# A nanobody against a Flavobacteriales T9SS sorting domain protein

The target, a T9SS type A sorting domain-containing protein from a Flavobacteriales bacterium: MKRTLPHLLRSVSLLSLLAISAPAFSGSGECKTTANMNVQCSRASALLQIHVGNCKKIGKVVMQITDTQGRVLYREEGKAMTGELVRRLDKGVFPRGTHTLTVVAKDFAITQRFTIE

The starting binder, a nanobody: QVQLQESGGGLVQAGGSLRLSCAASGNIGIIIQIGWYRQAPGKERELVAGILALGETLYADSVKGRFTISRDNAKNTVYLQMNSLKPEDTAVYYCAVDIFNDDSDDVSYDYWGQGTQVTVSS

Folding the sequences together gives this model.
Amino acid sequence: MKRTLPHLLRSVSLLSLLAISAPAFSGSGECKTTANMNVQCSRASALLQIHVGNCKKIGKVVMQITDTQGRVLYREEGKAMTGELVRRLDKGVFPRGTHTLTVVAKDFAITQRFTIE
Amino acid sequence: QVQLQESGGGLVQAGGSLRLSCAASGNIGIIIQIGWYRQAPGKERELVAGILALGETLYADSVKGRFTISRDNAKNTVYLQMNSLKPEDTAVYYCAVDIFNDDSDDVSYDYWGQGTQVTVSS
């Protein structure tokens, strides 16, 4: 059985049409910073906005959102062809409560908790 | 390739304790998530406890406060300490890992152990 984790959805998402495709030109010879991630989950917006930045191309990437009980509520696998990955998700498909966003790529792994009110 | 070997299951009286072990071997790589799942007769498989890529632990509500997941990186082994066991904890327990794949068309792949039976008598 190749894939059997509970709540792994069949959503193989195309990288969003909203993804920023322009390369981040931040120094061709050296990348000195770790990846960063910003998660915006405003009560005034229907959107959960995710921005991952890296000074090198991100490449292959897994992004998933889990609840505190370990259920995977969202999973996306793909490629980011620049150093930036932007996603805008419908906040309404997620239950209220605390969640953990996990992003794993070849050169970094990063997590961030956020709460849907 | 990764192989997972569970151990530590068995028969125990209610209120007792067991410690499950999952030894991982092979080219482990970057772990997205590793943890323990269980399936009782007639029920769907459920996550019991997990460890995310950066070490955050997650627990099913039914086991919080009674079960503890931990990892020994030197031994590539994940443990589930199960205390205050109840008959409803009776199930086959599986270790599973989701590993980031850098080298092929798939972005990640998962491996499962064969399962170990835990039976809690009343």

The site lies mostly on β-strands. The target presents a hydrophobic patch at V62 and V104, threonines at T100 and T111, and charged side chains at K60, R75, E77 and R113, with T68, Q69 and K106 in loops. The binder meets it with all three CDRs and some framework. Numbering is sequential along each chain and follows no antibody scheme.

Nothing here is measured: all structures and effects come from structure prediction. Each candidate carries substitutions in the binder and is compared with the parent sequence, the best design up to that point.

## CDR2 and CDR3 along the strands

L52G and L54D go into CDR2 together, and the modelled interface deteriorates. In the parent, L52 rests on target T100 and L54 covers target A109, I110 and T111; the candidate has no reliable placement. Glycine removes a side chain and aspartate is short and charged, so lost packing is plausible, though neither can be blamed alone.

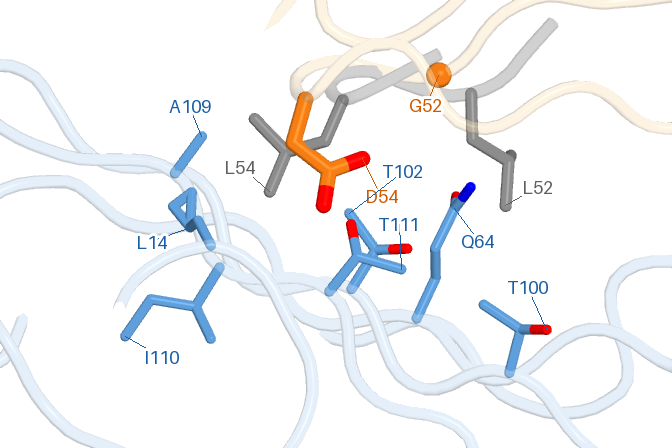
L52G and L54D near target T100 and A109 to T111, with old side chains gray, new ones orange and target residues blue. Throughout, dashed lines are the polar contacts of just the one model drawn; the text counts only contacts that most of the models share.

S104Y, in CDR3, is expected to reduce affinity. The serine hydrogen-bonds to target K60 through its backbone, which tyrosine could in principle also do, yet the docking becomes uncertain. The ring may be too bulky for this stretch of loop.

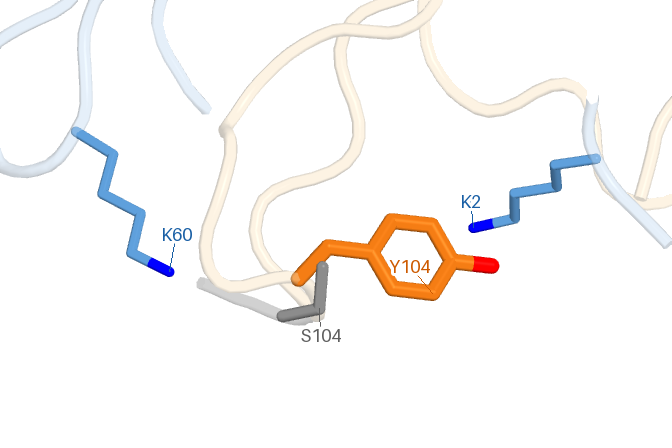
S104Y with target K2 and K60.

With S108D, further along CDR3, the modelled interface deteriorates. The serine hydrogen-bonds to target R75, and although aspartate looks a natural partner for arginine, no dependable complex emerges. Target E77 lies close by and may repel the added carboxylate.

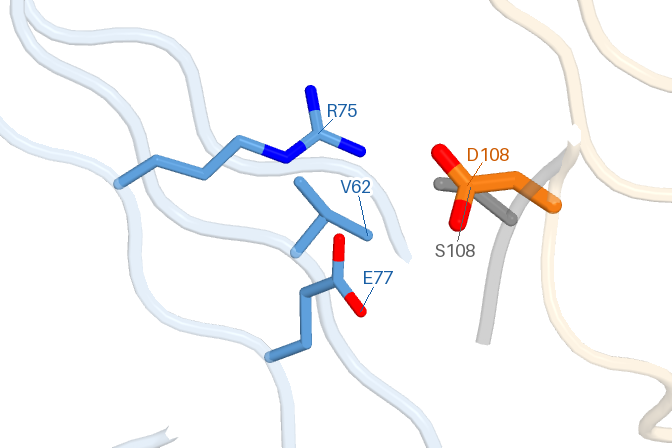
S108D laid onto the parent's pose, with target V62, R75 and E77.

Pairing L54F in CDR2 with D105N in CDR3 is expected to reduce affinity. L54 lies against target A109 to T111, while D105 only grazes target K60. The candidate's position is unresolved, so an ill-fitting ring and a lost negative charge are both possible causes.

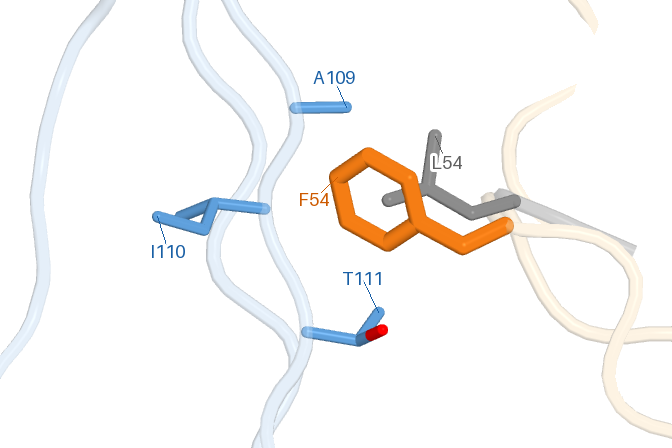
L54F laid onto the parent's pose, with target A109, I110 and T111.

L54E and L58K, both in CDR2, improve the modelled interface greatly. E54 keeps the leucine's packing on target A109 to T111 and adds hydrogen bonds to T111, including its backbone. Where L58 simply leaned on target T68 and G70, K58 also contacts Q69 and hydrogen-bonds to T100 and the D67 backbone. Elsewhere, binder Q33 gains a bond to the target G70 backbone and binder D61 a backbone bond to target Q69, while binder W112 stops packing on target T4.

Both new side chains offer a hydrocarbon stem with a polar tip, which probably suits this threonine-rich surface. Their contributions cannot be separated, and the pair becomes the parent sequence.

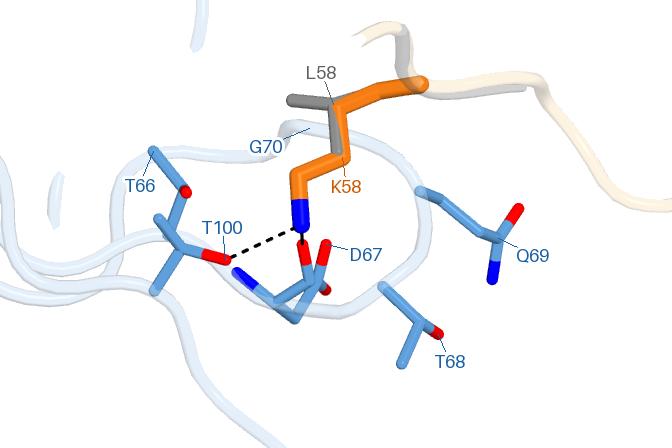
L58K with target T66 to G70 and T100.

V107G, in CDR3, is expected to reduce affinity sharply. The valine packs against target V62 and E77, and without it the nanobody finds no settled position. Glycine presumably leaves a gap and loosens the loop.

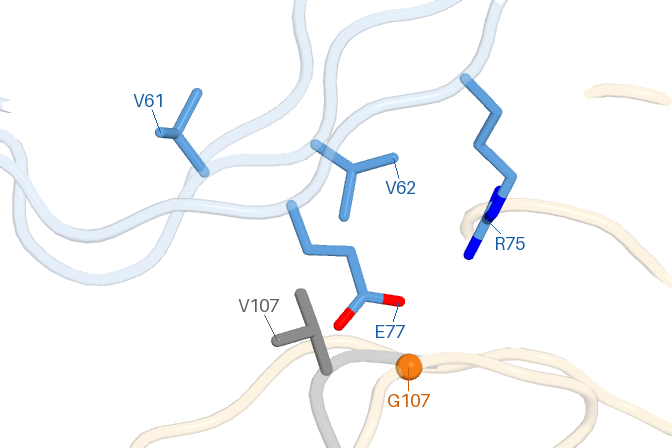
V107G with target V61, V62, R75 and E77.

The modelled interface deteriorates with E56Y in CDR2. The glutamate hydrogen-bonds to target T100 and forms a salt bridge with R113. Tyrosine gives up both, instead packing on target T111 and R113 and bonding to the T111 backbone. Binder E54 loses its packing on T111, so the ring may be crowding its neighbor.

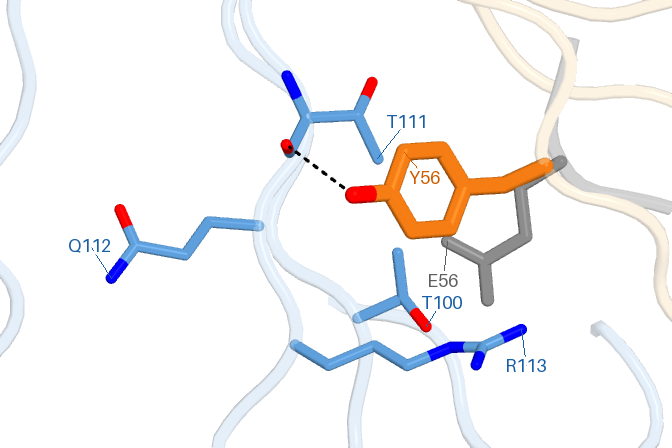
E56Y with target T100 and T111 to R113.

## CDR3, CDR1 and the hydrophobic patch

Together, the CDR3 substitutions D98E and D110N are expected to reduce affinity. E98 preserves the salt bridge to target R75, and N110 just brushes target K2 to T4, where D110 by now has no stable contact. However, the nanobody shifts, and binder Q33 loses its hydrogen bonds to target Q64 and G70. The longer glutamate may force that movement, but it is not tested alone.

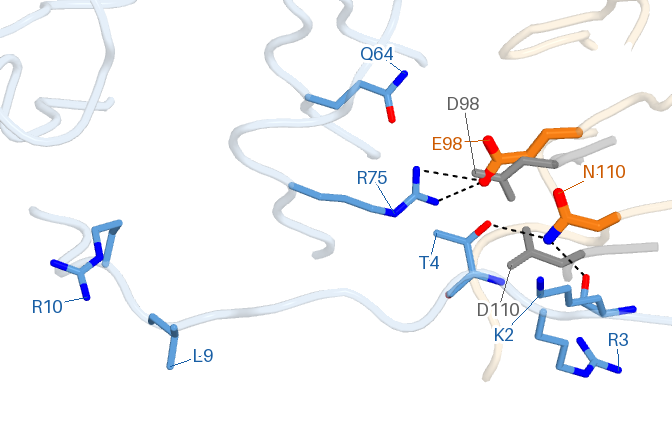
D98E and D110N with target K2 to T4, L9, R10, Q64 and R75.

F100N makes the modelled interface deteriorate severely. This CDR3 phenylalanine lies across target V62, V104 and A105 and against K60 and K106. With asparagine there is no credible docking, probably because a small polar amide cannot cover that largely nonpolar surface.

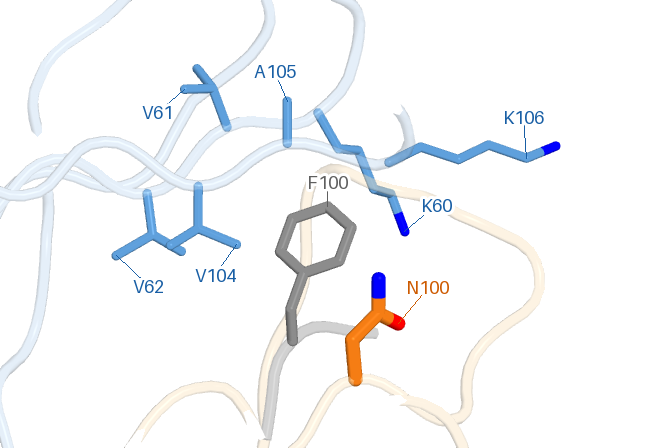
F100N laid onto the parent's pose, with target K60 to V62 and V104 to K106.

Back in CDR2, E56V leaves the modelled interface about as good as before, and the parent stays. Valine trades the bonds to target T100 and R113 for packing on T111, while binder A53 gains a backbone hydrogen bond to T111. The salt bridge therefore appears replaceable, and its loss alone is unlikely to explain the tyrosine result.

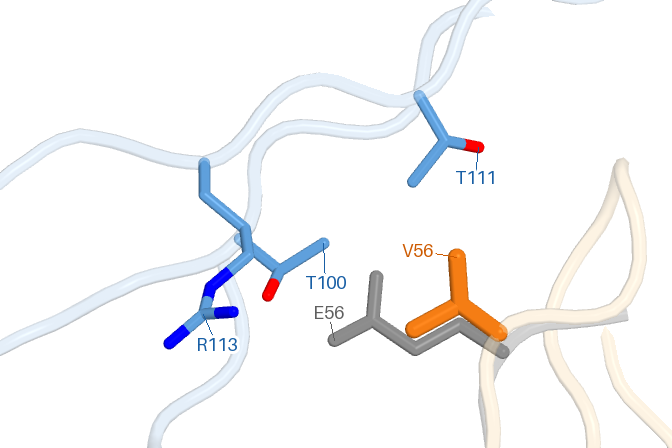
E56V with target T100, T111 and R113.

Combining Q33G in CDR1 with D98N in CDR3 is expected to reduce affinity greatly. Q33 hydrogen-bonds to target Q64 and the G70 backbone, and D98 pairs with target R75. Glycine cannot make those side-chain bonds and asparagine cannot form a salt bridge. Either loss might explain why the prediction settles on no clear complex.

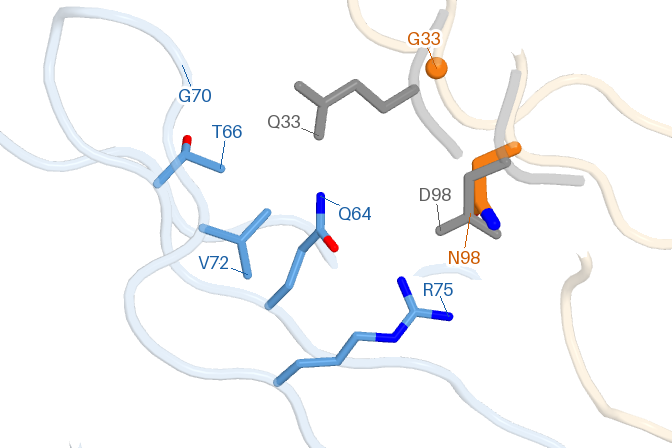
Q33G and D98N laid onto the parent's pose, with target Q64, T66, G70, V72 and R75.

With I32Q, in CDR1, the modelled interface deteriorates badly. The isoleucine sits on target V62 and V104, and the glutamine version cannot be placed reliably. As at binder position 100, the likely trouble is an amide facing valines that offer it no side-chain hydrogen bonds.

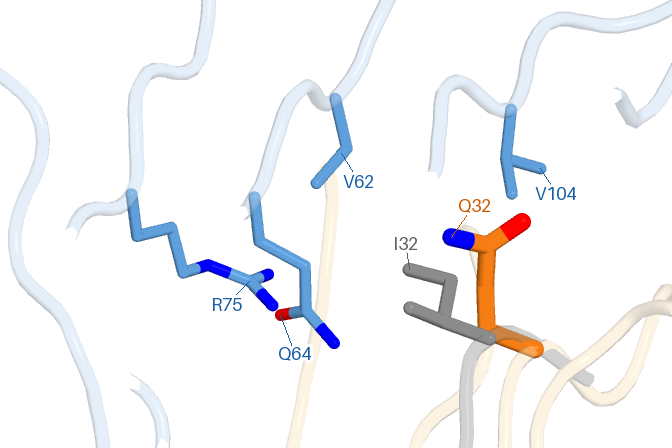
I32Q laid onto the parent's pose, with target V62, Q64, R75 and V104.

D110T, near the end of CDR3, is expected to enhance affinity and is carried forward. Neither aspartate nor threonine keeps a steady hold on the target, so direct contacts do not explain the gain. Binder S108 does acquire a hydrogen bond to target E77, suggesting an indirect effect on the loop.

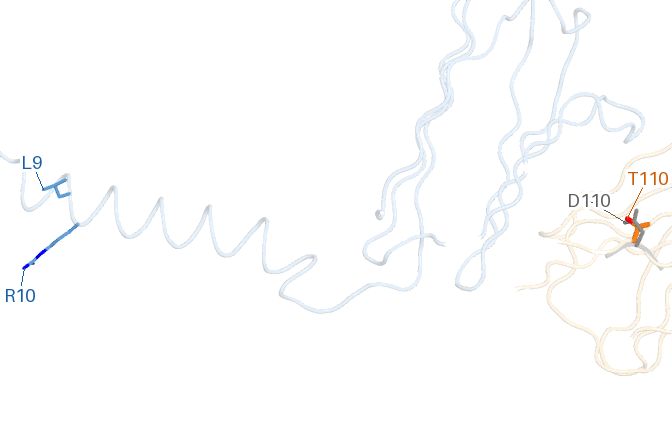
D110T with target L9 and R10.

## The T111 strand and the K60 edge

E54K, in CDR2, makes the modelled interface deteriorate steeply. The glutamate packs along target A109 to T111 and hydrogen-bonds to T111, whereas the lysine candidate has no well-defined binding position. Lysine cannot accept hydrogen bonds, and its positive charge may be unwelcome on the strand carrying target R113.

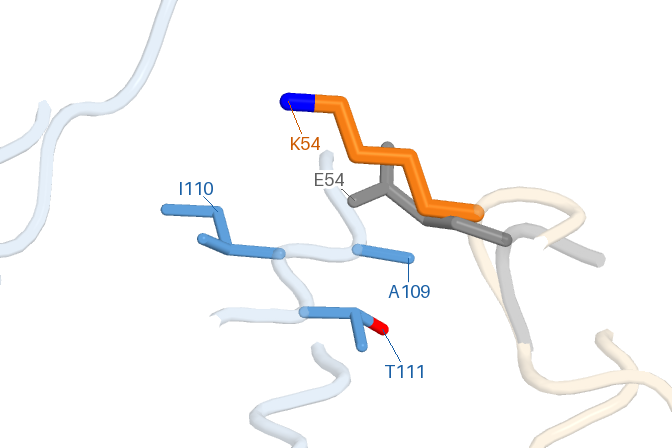
E54K with target A109, I110 and T111.

F100G is expected to reduce affinity substantially. In this parent the CDR3 ring contacts target K60, V61, V104, A105 and K106. Glycine leaves nothing to fill that space, and the docking is again uncertain, consistent with a need for hydrophobic bulk.

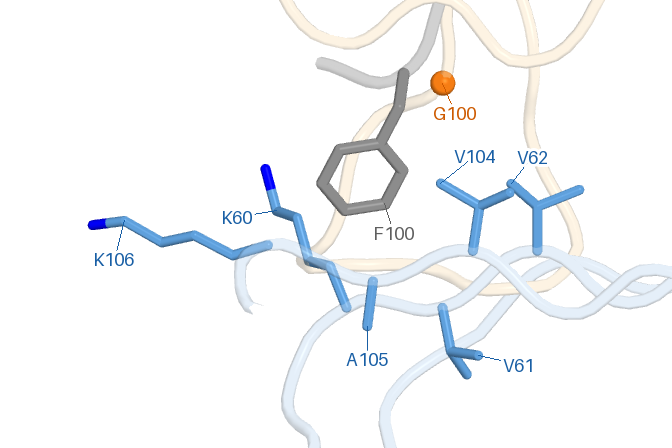
F100G laid onto the parent's pose, with target K60 to V62 and V104 to K106.

The modelled interface deteriorates drastically with D105R in CDR3. The aspartate hardly meets target K60, yet arginine leaves no trustworthy complex. Contacts say little here, but reversing the charge near target K60 and K106 could introduce repulsion.

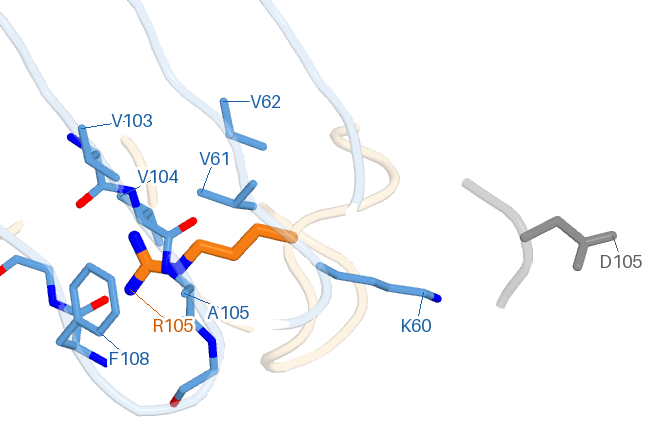
D105R laid onto the parent's pose, with nearby target residues including K60 and K106.

With F100L the modelled interface improves, and this candidate becomes the parent sequence. Leucine keeps the ring's contacts with target K60, V61, A105 and K106 but lets go of V104. The nanobody shifts: binder N101 and D106 gain backbone hydrogen bonds to target K60, and binder V107 reaches target G78. In exchange, binder E54 loses its bonds to target T111, and binder Q33 its bond to G70. A smaller side chain that is still hydrophobic may let CDR3 settle closer to the K60 edge.

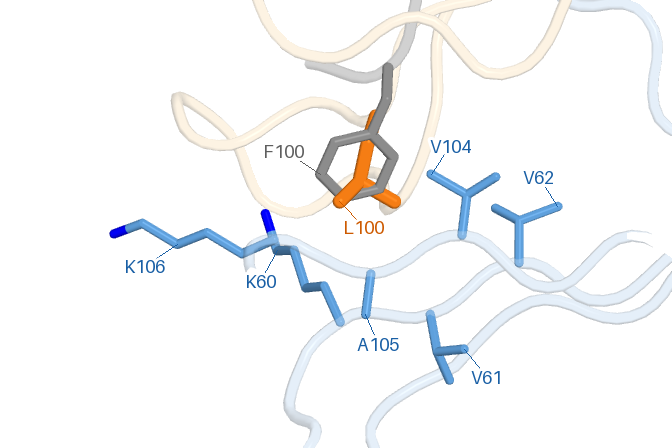
F100L with target K60 to V62 and V104 to K106.

S104T and D106S, both in CDR3, are expected to leave affinity essentially unchanged, and the parent is retained. Both positions hydrogen-bond to target K60 through their backbone before and after. That probably explains why small polar replacements are tolerated, whereas tyrosine at binder position 104 is not.

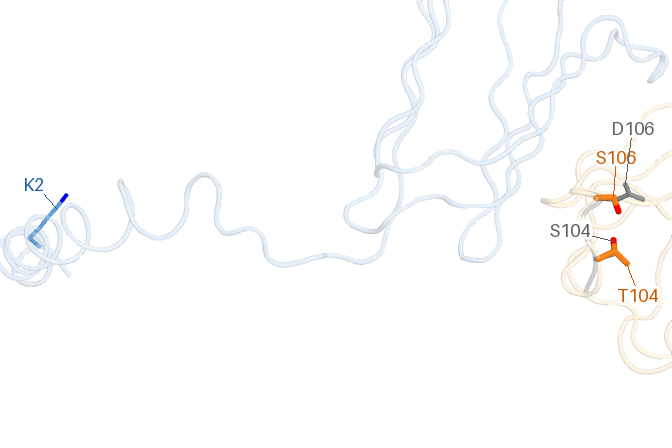
S104T and D106S with target K2.

E56P, in CDR2, is expected to reduce affinity. Proline loses the bonds to target T100 and R113 and packs on T111. Valine makes the same trade harmlessly, but here the nanobody moves and binder K58 loses its bond to the target D67 backbone. Proline's constrained backbone may distort the loop.

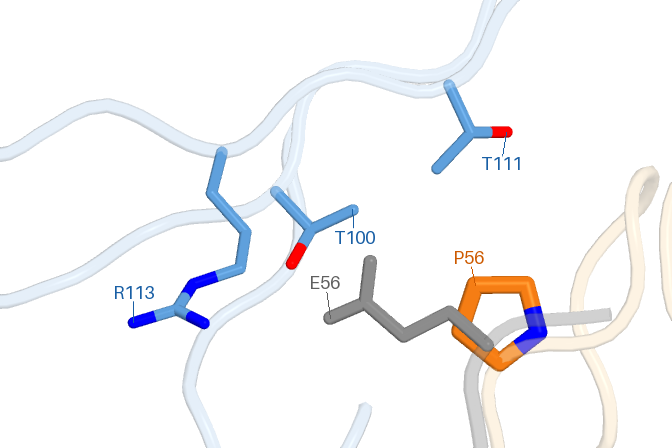
E56P with target T100, T111 and R113.

## The whole interface

The best design carries L54E, L58K, F100L and D110T. Its interface is confidently modelled, and it is expected to enhance affinity greatly over the starting nanobody.

Its sequence: QVQLQESGGGLVQAGGSLRLSCAASGNIGIIIQIGWYRQAPGKERELVAGILAEGETKYADSVKGRFTISRDNAKNTVYLQMNSLKPEDTAVYYCAVDILNDDSDDVSYTYWGQGTQVTVSS

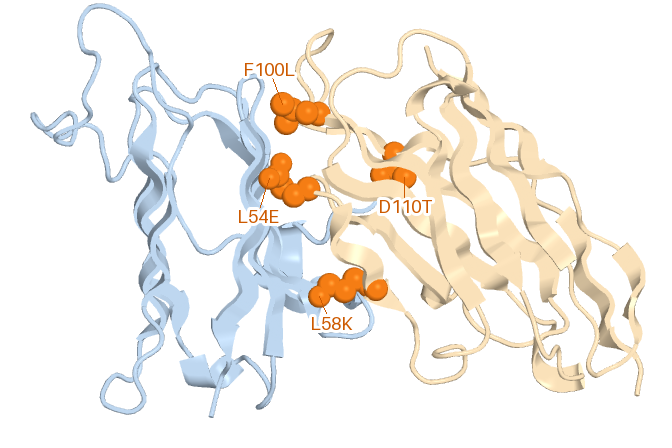
The final complex, with the target pale blue, the binder pale orange and side chains that differ from the start as orange spheres.

The predictions favor hydrophobic side chains over the target's valine patch and its margins: isoleucine at binder position 32, valine at 107 and leucine, ahead of phenylalanine, at 100. Glycine at 100 or 107 and amides at 32 or 100 are strongly disfavored.

In CDR2 they favor E54 and K58 as a pair, long side chains that pack on the target's T111 strand and T68 loop. K58 also supplies hydrogen bonds, while those of E54 come and go with the pose. Lysine at 54 should be avoided. Position 56 accepts glutamate or valine, but fares worse with tyrosine or proline.

Among the polar contacts, the predictions support keeping binder Q33 against target Q64 and binder D98 against target R75, although neither is changed in isolation. They prefer serine to aspartate at binder position 108, between target R75 and E77, and threonine to aspartate at 110. Along target K60, where the CDR3 backbone does the bonding, they favor small polar residues at binder positions 104 and 106, with no tyrosine at 104 and no arginine at 105.